Biochemist: A phenylalanine surrounded by acidic side chains marks this site on CheY, a chemotaxis response regulator from Chitinophagaceae.

The target sequence is: MTGFSGRYVLLAEDDIDDQEFLIEALHELDPELNVHVADSGEKAIEYLSSVTVTSFPSLIILDYNLPKINGQQILSYLKNDERYDGVTKLVWSTSNAPHYVQCCLQEGAKAYLVKPTDLGGIKKVAATMLAYCSS

The starting minibinder, 90 residues long, is: NILRRRALDLLRNIYKRPTDPEDRNVVYMLRSAVIQYFENADKYRRAPPGSREARKALRAAIAALIKLIPLAPELLRRLKARGINPFASQ

Computed backbone of the complex, before any changes:
């Protein structure tokens, strides 16, 4: 099982740069935050299927554009697992297409966040994500 | 796509070198435009020819190229002023 014993965020993101940009911004705002990275949709589902009740993430952040198993498919997996009904799921993506947003919200995402085009935007997105984590 | 991967690897290498926040932000903005370009070029290639989907993807790809026009020379000028060779590897 995982070694995470405190509050943590699960980040499903395959792009190493997006991982580092977001984690840097999250740690700038909360240096003690634990972030578990799943670098593929397959690894995200594998991790989520193995989690015990004492190690559930406080927040799940899903990149929509994961290859093979994308963020919407992970949302659908989570929707079919009642253990995750109480866990906040966020999608973040380069696309703001209305149908992607609507589909993700219908599949249980609490919010759909567009990946920013500058570094100032990354800090704002990170602050938004942390606001969902503290509940 | 080899071109996308090479472009992003180059920008990642550059991002790690300068400590000036303005230079780092320009690199990030360029990275965002490169990603937007290739994602929409791929959507265009996969969409039915002449469809609304194809036209939206083409417009988004062109918008990304327009962002690159001023940003790429600006970054190269900044790197040259600091003596950084953007094509040097670690």
């Amino acid at each position: 099982m995982t070694g995470f014993s405190g509050r943590y965020v699960l980040l499903a993101e395959d792009d190493i740069d997006d991982q580092e940009f977001l984690i840097e911004a999250l740690h700038e705002l909360d240096p003690e935050l634990n972030v578990h990275v799943a670098d593929s949709g397959e690894k995200a589902i594998e991790y989520l299927s193995s989690v015990t009740v004492t190690s559930f993430p406080s927040l799940i952040i899903l990149d929509y554009n994961l290859p093979k198993i994308n963020g919407q498919q992970i949302l659908s997996y989570l929707k079919n697992d009642e253990r995750y009904d109480g866990v906040t799921k966020l999608v973040w993506s380069t696309s703001n297409a209305p149908h992607y947003v609507q589909c993700c919200l219908q599949e249980g995402a609490k919010a759909y966040l567009v990946k920013p085009t500058d570094l100032g935007g990354i800090k704002k997105v990170a602050a938004t994500m942390l606001a969902y984590c503290s509940s | 796509n080899i071109l996308r991967r090479r472009a992003l690897d180059l920008l990642r290498n550059i991002y790690k070198r300068p400590t000036d926040p303005e230079d780092r932000n320009v690199v990030y903005m360029l990275r965002s435009a490169v990603i937007q370009y290739f994602e929409n070029a791929d959507k265009y290639r996969r969409a039915p020819p002449g469809s609304r989907e194809a036209r939206k993807a083409l417009r988004a790809a062109i918008a990304a190229l327009i962002k690159l026009i001023p940003l790429a020379p600006e970054l190269l000028r900044r790197l040259k002023a600091r003596g950084i060779n953007p094509f040097a590897s670690q």

Structural biologist: That is the target's F21, beside its D15, D17, D18, E20 and E24. All structures and binding effects here are computed predictions, not experimental observations.

Biochemist: The first trial makes P18V and S32A in the binder. P18 lies in a loop with no lasting target contact, and S32, on helix 2, rests against target T117. What happens?

Structural biologist: The pair ranks better and becomes the incumbent, the design we build on. A32 still meets T117. Alanine may suit the helix and the threonine's methyl group, but neither mutation is tested alone.

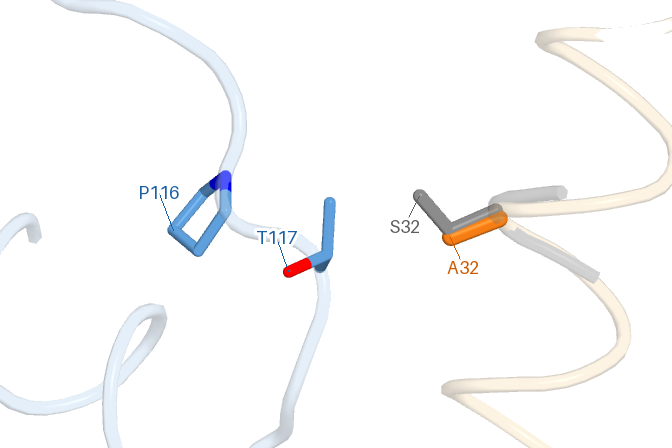
S32A beside target P116 and T117, with the old side chain gray, the new one orange and target residues blue. Each close-up shows one of several predicted models, with close polar atoms joined by dashes; a bond that most other predictions lack is treated as absent in the text.

Biochemist: What about R12Y with Y28H? R12, on helix 1, touches target I16 and forms salt bridges with D17 and E20. Y28, on helix 2, nestles among target F21, T117, D118, L119 and I122, hydrogen-bonding to the P116 backbone.

Structural biologist: That ranks far worse. No reliable binding pose emerges, plausibly because both charge pairing and tyrosine's reach are lost.

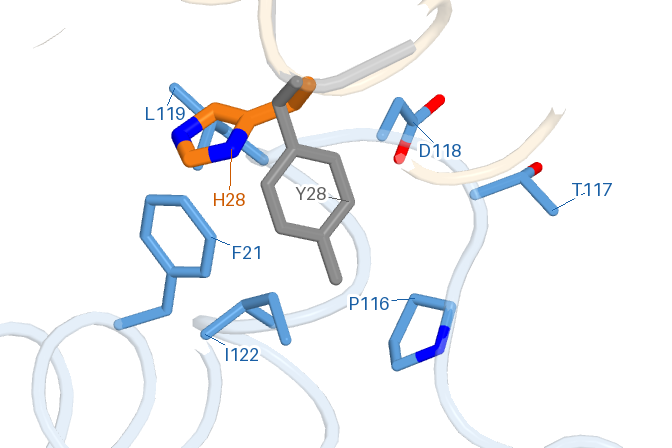
Y28H, overlaid on the earlier pose, near target F21, P116 and L119.

Biochemist: And Y15E with M29R? Y15, on helix 1, leans on target F21, and M29, on helix 2, on target D118.

Structural biologist: They are predicted to be strongly deleterious, and the binder's placement becomes uncertain. Glutamate probably makes a poor neighbour for an aromatic ring amid acids, though M29R may contribute.

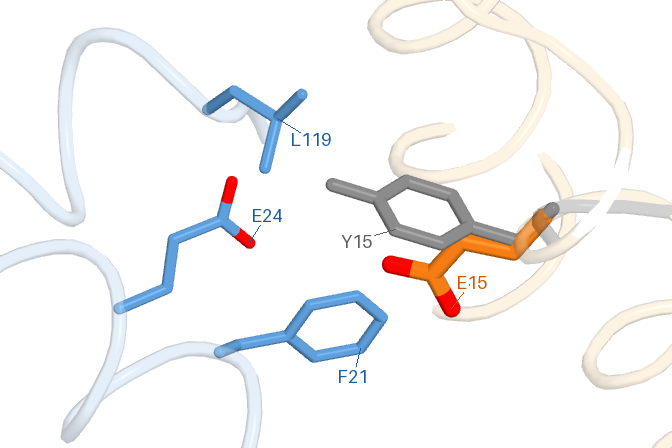
Y15E, overlaid on the earlier pose, near target F21, E24 and L119.

Biochemist: Next come D9E on helix 1, and V27T and K43A on helix 2. Only K43 reaches the target, grazing S95.

Structural biologist: This ranks better, and all three are carried forward. None of the new residues keeps a target contact, so the contacts don't explain the gain.

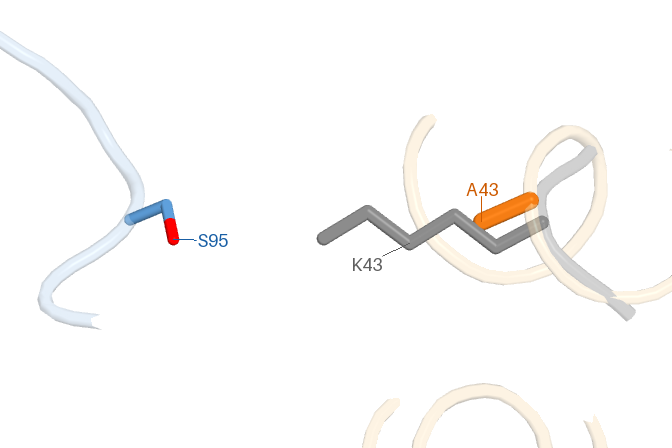
K43A beside target S95.

Biochemist: How about L8V, Y28Q and E39V? L8, on helix 1, has no regular partner, Y28 sits against target F21 and its neighbours, and E39, on helix 2, hydrogen-bonds to target T94.

Structural biologist: The design ranks far worse, with no dependable pose. I suspect the missing aromatic ring at 28, but cannot separate the three mutations.

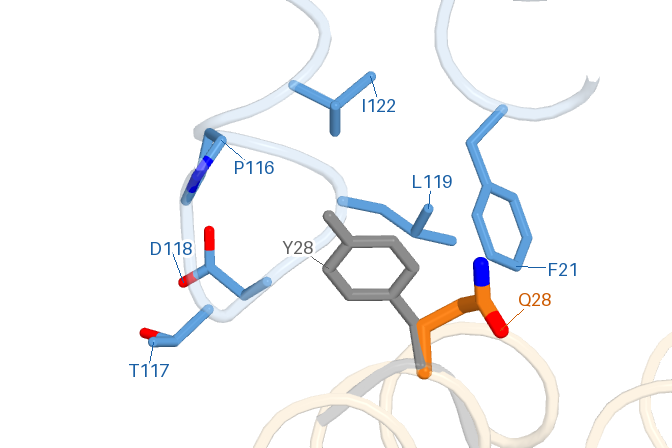
Y28Q, overlaid on the earlier pose, near target F21, P116 and I122.

Biochemist: Suppose A32S and A43K restore the original residues, alongside I66E on helix 3? Of these positions, only A32 contacts the target, at T117.

Structural biologist: The combination is predicted to be neutral, so the incumbent stays. S32 meets target T117, K43 brushes target S95, and E66 finds no partner. Either small residue seems acceptable at 32.

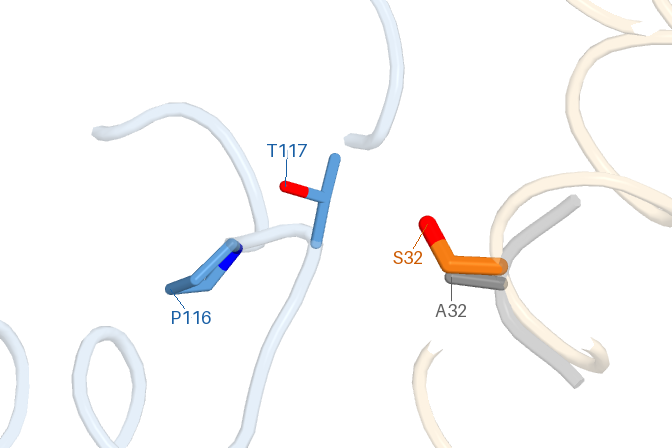
A32S beside target P116 and T117.

Biochemist: What of R24K and E39Q? Binder R24, on helix 2, forms a salt bridge with target E24, while E39 bonds to target T94.

Structural biologist: It ranks worse. Q39 keeps that bond and adds contact with target N65, but K24 loses the bridge and only skims target L119. New contacts form with target D15, D17 and E20, while binder Y15 leaves F21, K16 loses its bridge to E20, and Y28 its bond to P116. The shorter lysine may let the interface shift.

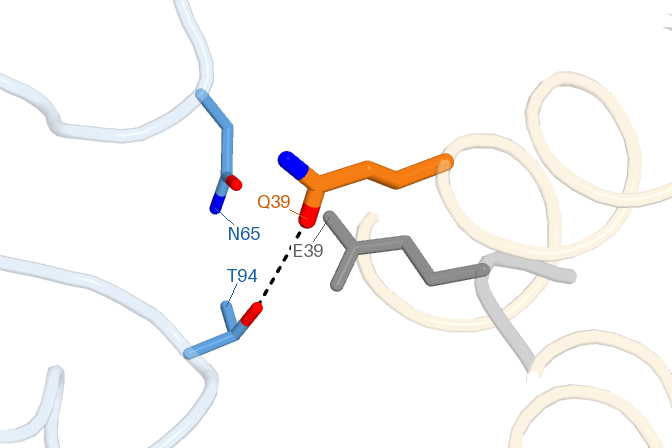
E39Q beside target N65 and T94.

Biochemist: Then L8K on helix 1 and P70E on helix 3, where neither original residue consistently touches the target?

Structural biologist: These are predicted to be beneficial and join the incumbent. K8 forms a salt bridge with target D15, while E70 has no steady partner. Extra positive charge facing the acidic patch is the likely reason, although it isn't isolated.

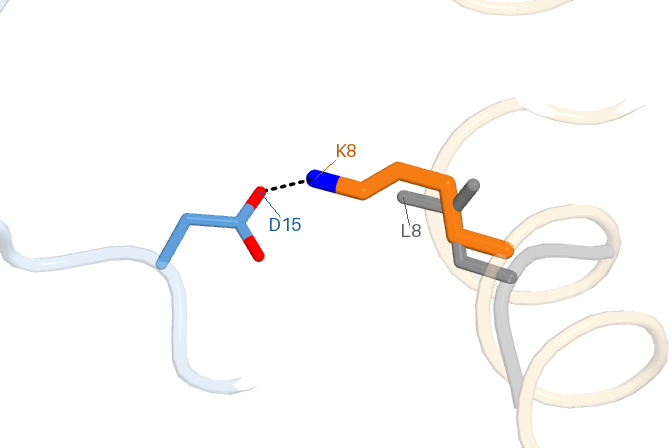
L8K beside target D15.

Biochemist: How do N13D and N25D fare? N13, on helix 1, makes no persistent contact. N25, on helix 2, lies against target L119 and hydrogen-bonds to its backbone.

Structural biologist: They rank worse. D25 keeps both interactions and D13 gains none, so contacts offer no explanation. Added negative charge may be unwelcome near this acidic surface.

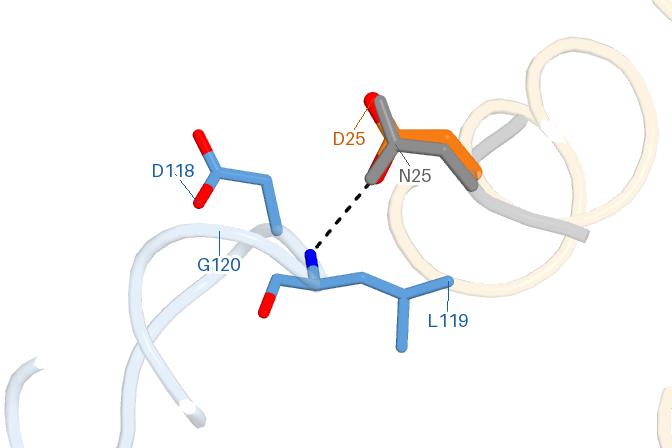
N25D beside target D118, L119 and G120.

Biochemist: And R12K with Y15F? R12 engages target I16, D17 and E20, and Y15 touches target F21.

Structural biologist: Although conservative, the pair ranks far worse. F15 contacts target F21 and L119, but K12 retains only D17, and binder K16 also loses its bridge to E20. Arginine's broad guanidinium group may span the acids in a way lysine cannot, though the lost tyrosine hydroxyl could matter too.

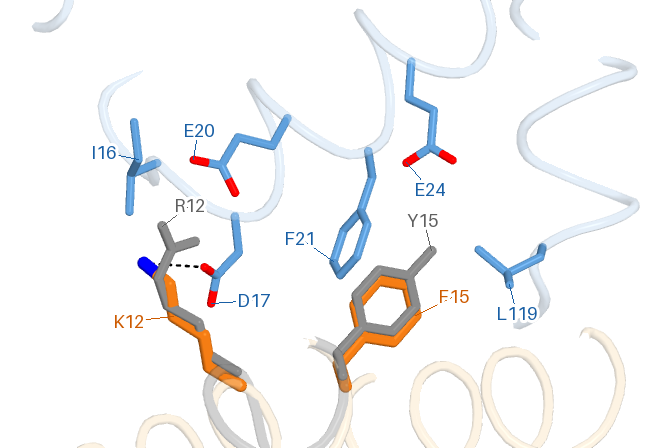
R12K and Y15F near target I16, D17, E20, F21 and L119.

Biochemist: What if R12L replaces that same arginine, while A32M changes the alanine against target T117?

Structural biologist: The prediction is strongly deleterious. L12 touches target D17 without any salt bridge, M32 stays on T117, and binder Y15 gains a hydrogen bond to target E24. Lost charge pairing probably hurts, perhaps along with methionine's bulk.

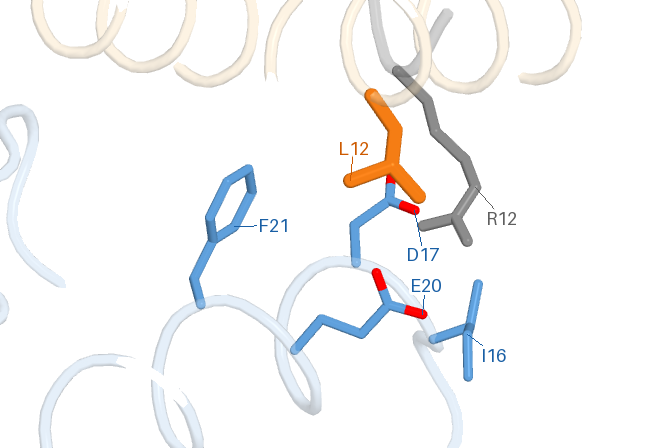
R12L near target I16, D17, E20 and F21.

Biochemist: Now N25W and Y28F. The original residues hydrogen-bond to the target backbone, at L119 and P116 respectively.

Structural biologist: This ranks far worse, and the binder cannot be placed with confidence. Phenylalanine lacks the hydroxyl for the P116 bond, and tryptophan may be too large at 25.

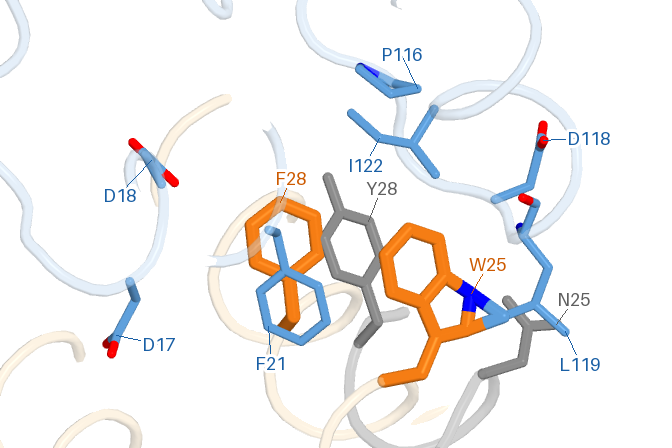
Y28F and N25W near target F21, P116, D118 and L119.

Biochemist: What about R12P with R31F? R12 pairs with target D17 and E20. R31, on helix 2, bridges target D15, D17 and D18 and lies against F21.

Structural biologist: Together they are predicted to be highly deleterious. No convincing pose remains. Both positive charges vanish, and proline probably disrupts helix 1 as well.

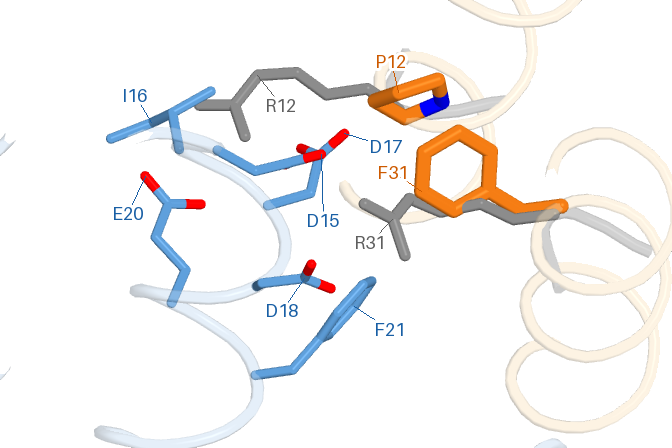
R31F and R12P, overlaid on the earlier pose, near target D15, D17, D18 and E20.

Biochemist: And N85D with F87Y, at binder loop positions without sustained target contact?

Structural biologist: The ranking is about the same, so neither is kept. Both new residues remain off the interface, which probably explains the tolerance.

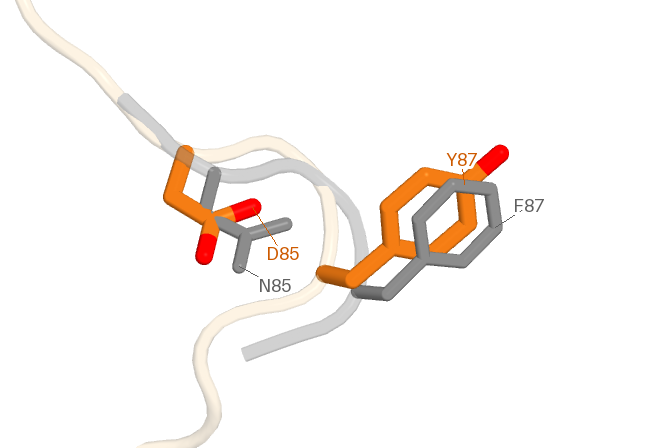
N85D and F87Y, with no target residue close enough to draw.

Biochemist: How about Y15F with N25H? Y15 rests on target F21, and N25 bonds to the backbone of target L119.

Structural biologist: That ranks far worse. F15 touches F21 and L119, while H25 loses the backbone bond and merely brushes target D118 and L119. That loss is a plausible cause, but both designs containing Y15F fare badly, so it remains suspect too.

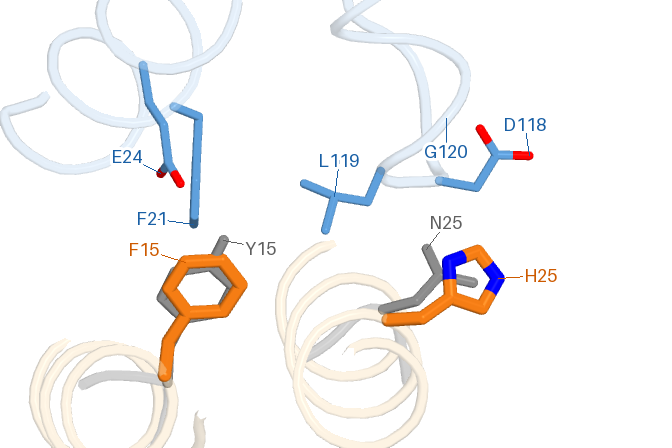
Y15F and N25H near target F21, E24, D118 and L119.

Biochemist: What do R24N, N25A and A32R do? The current residues contact target E24, L119 and T117, respectively.

Structural biologist: They are predicted to be strongly deleterious. N24 and A25 lose their polar links and scarcely reach target L119. R32 bridges target D18, bonds to the P116 backbone and touches F21, K115 and T117. Binder K8 and R31 gain salt bridges too, but R12 loses target I16 and D17. The new contacts apparently cannot make up for those lost.

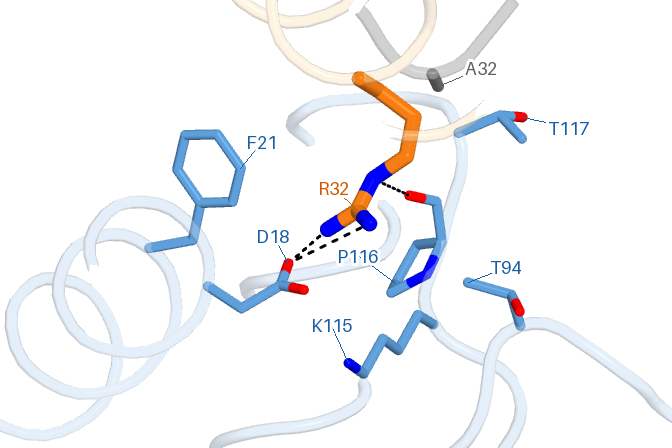
A32R near target D18, F21, K115, P116 and T117.

Biochemist: Which design comes out best overall?

Structural biologist: The incumbent from the eighth trial, carrying L8K, D9E, P18V, V27T, S32A, K43A and P70E. It ranks far better than the start, and its interface is confidently predicted.

Its sequence is: NILRRRAKELLRNIYKRVTDPEDRNVTYMLRAAVIQYFENADAYRRAPPGSREARKALRAAIAALIKLIELAPELLRRLKARGINPFASQ

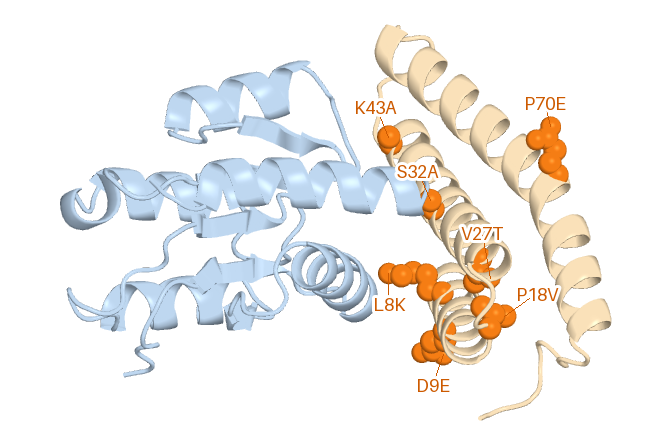
The final complex, with the target pale blue, the binder pale orange and side chains differing from the start as orange spheres.

Biochemist: So what does this target want from a binder?

Structural biologist: The predictions favor positive side chains facing its acids: binder R12 at D17 and E20, R31 at D15, D17 and D18, and R24 at E24, supported by K8 at D15 and K16 at E20. They favor tyrosines at binder positions 15 and 28 against target F21, with Y28 and N25 hydrogen-bonding to the target backbone at P116 and L119. A small residue at 32 fits against target T117, while binder M29 and E39 meet target D118 and T94.

Because the mutations come in groups, individual preferences remain inferences. Still, the predictions argue against replacing the interface arginines, even with lysine, stripping the tyrosines of their rings or hydroxyls, enlarging positions 25 or 32, and adding acids near this already acidic site.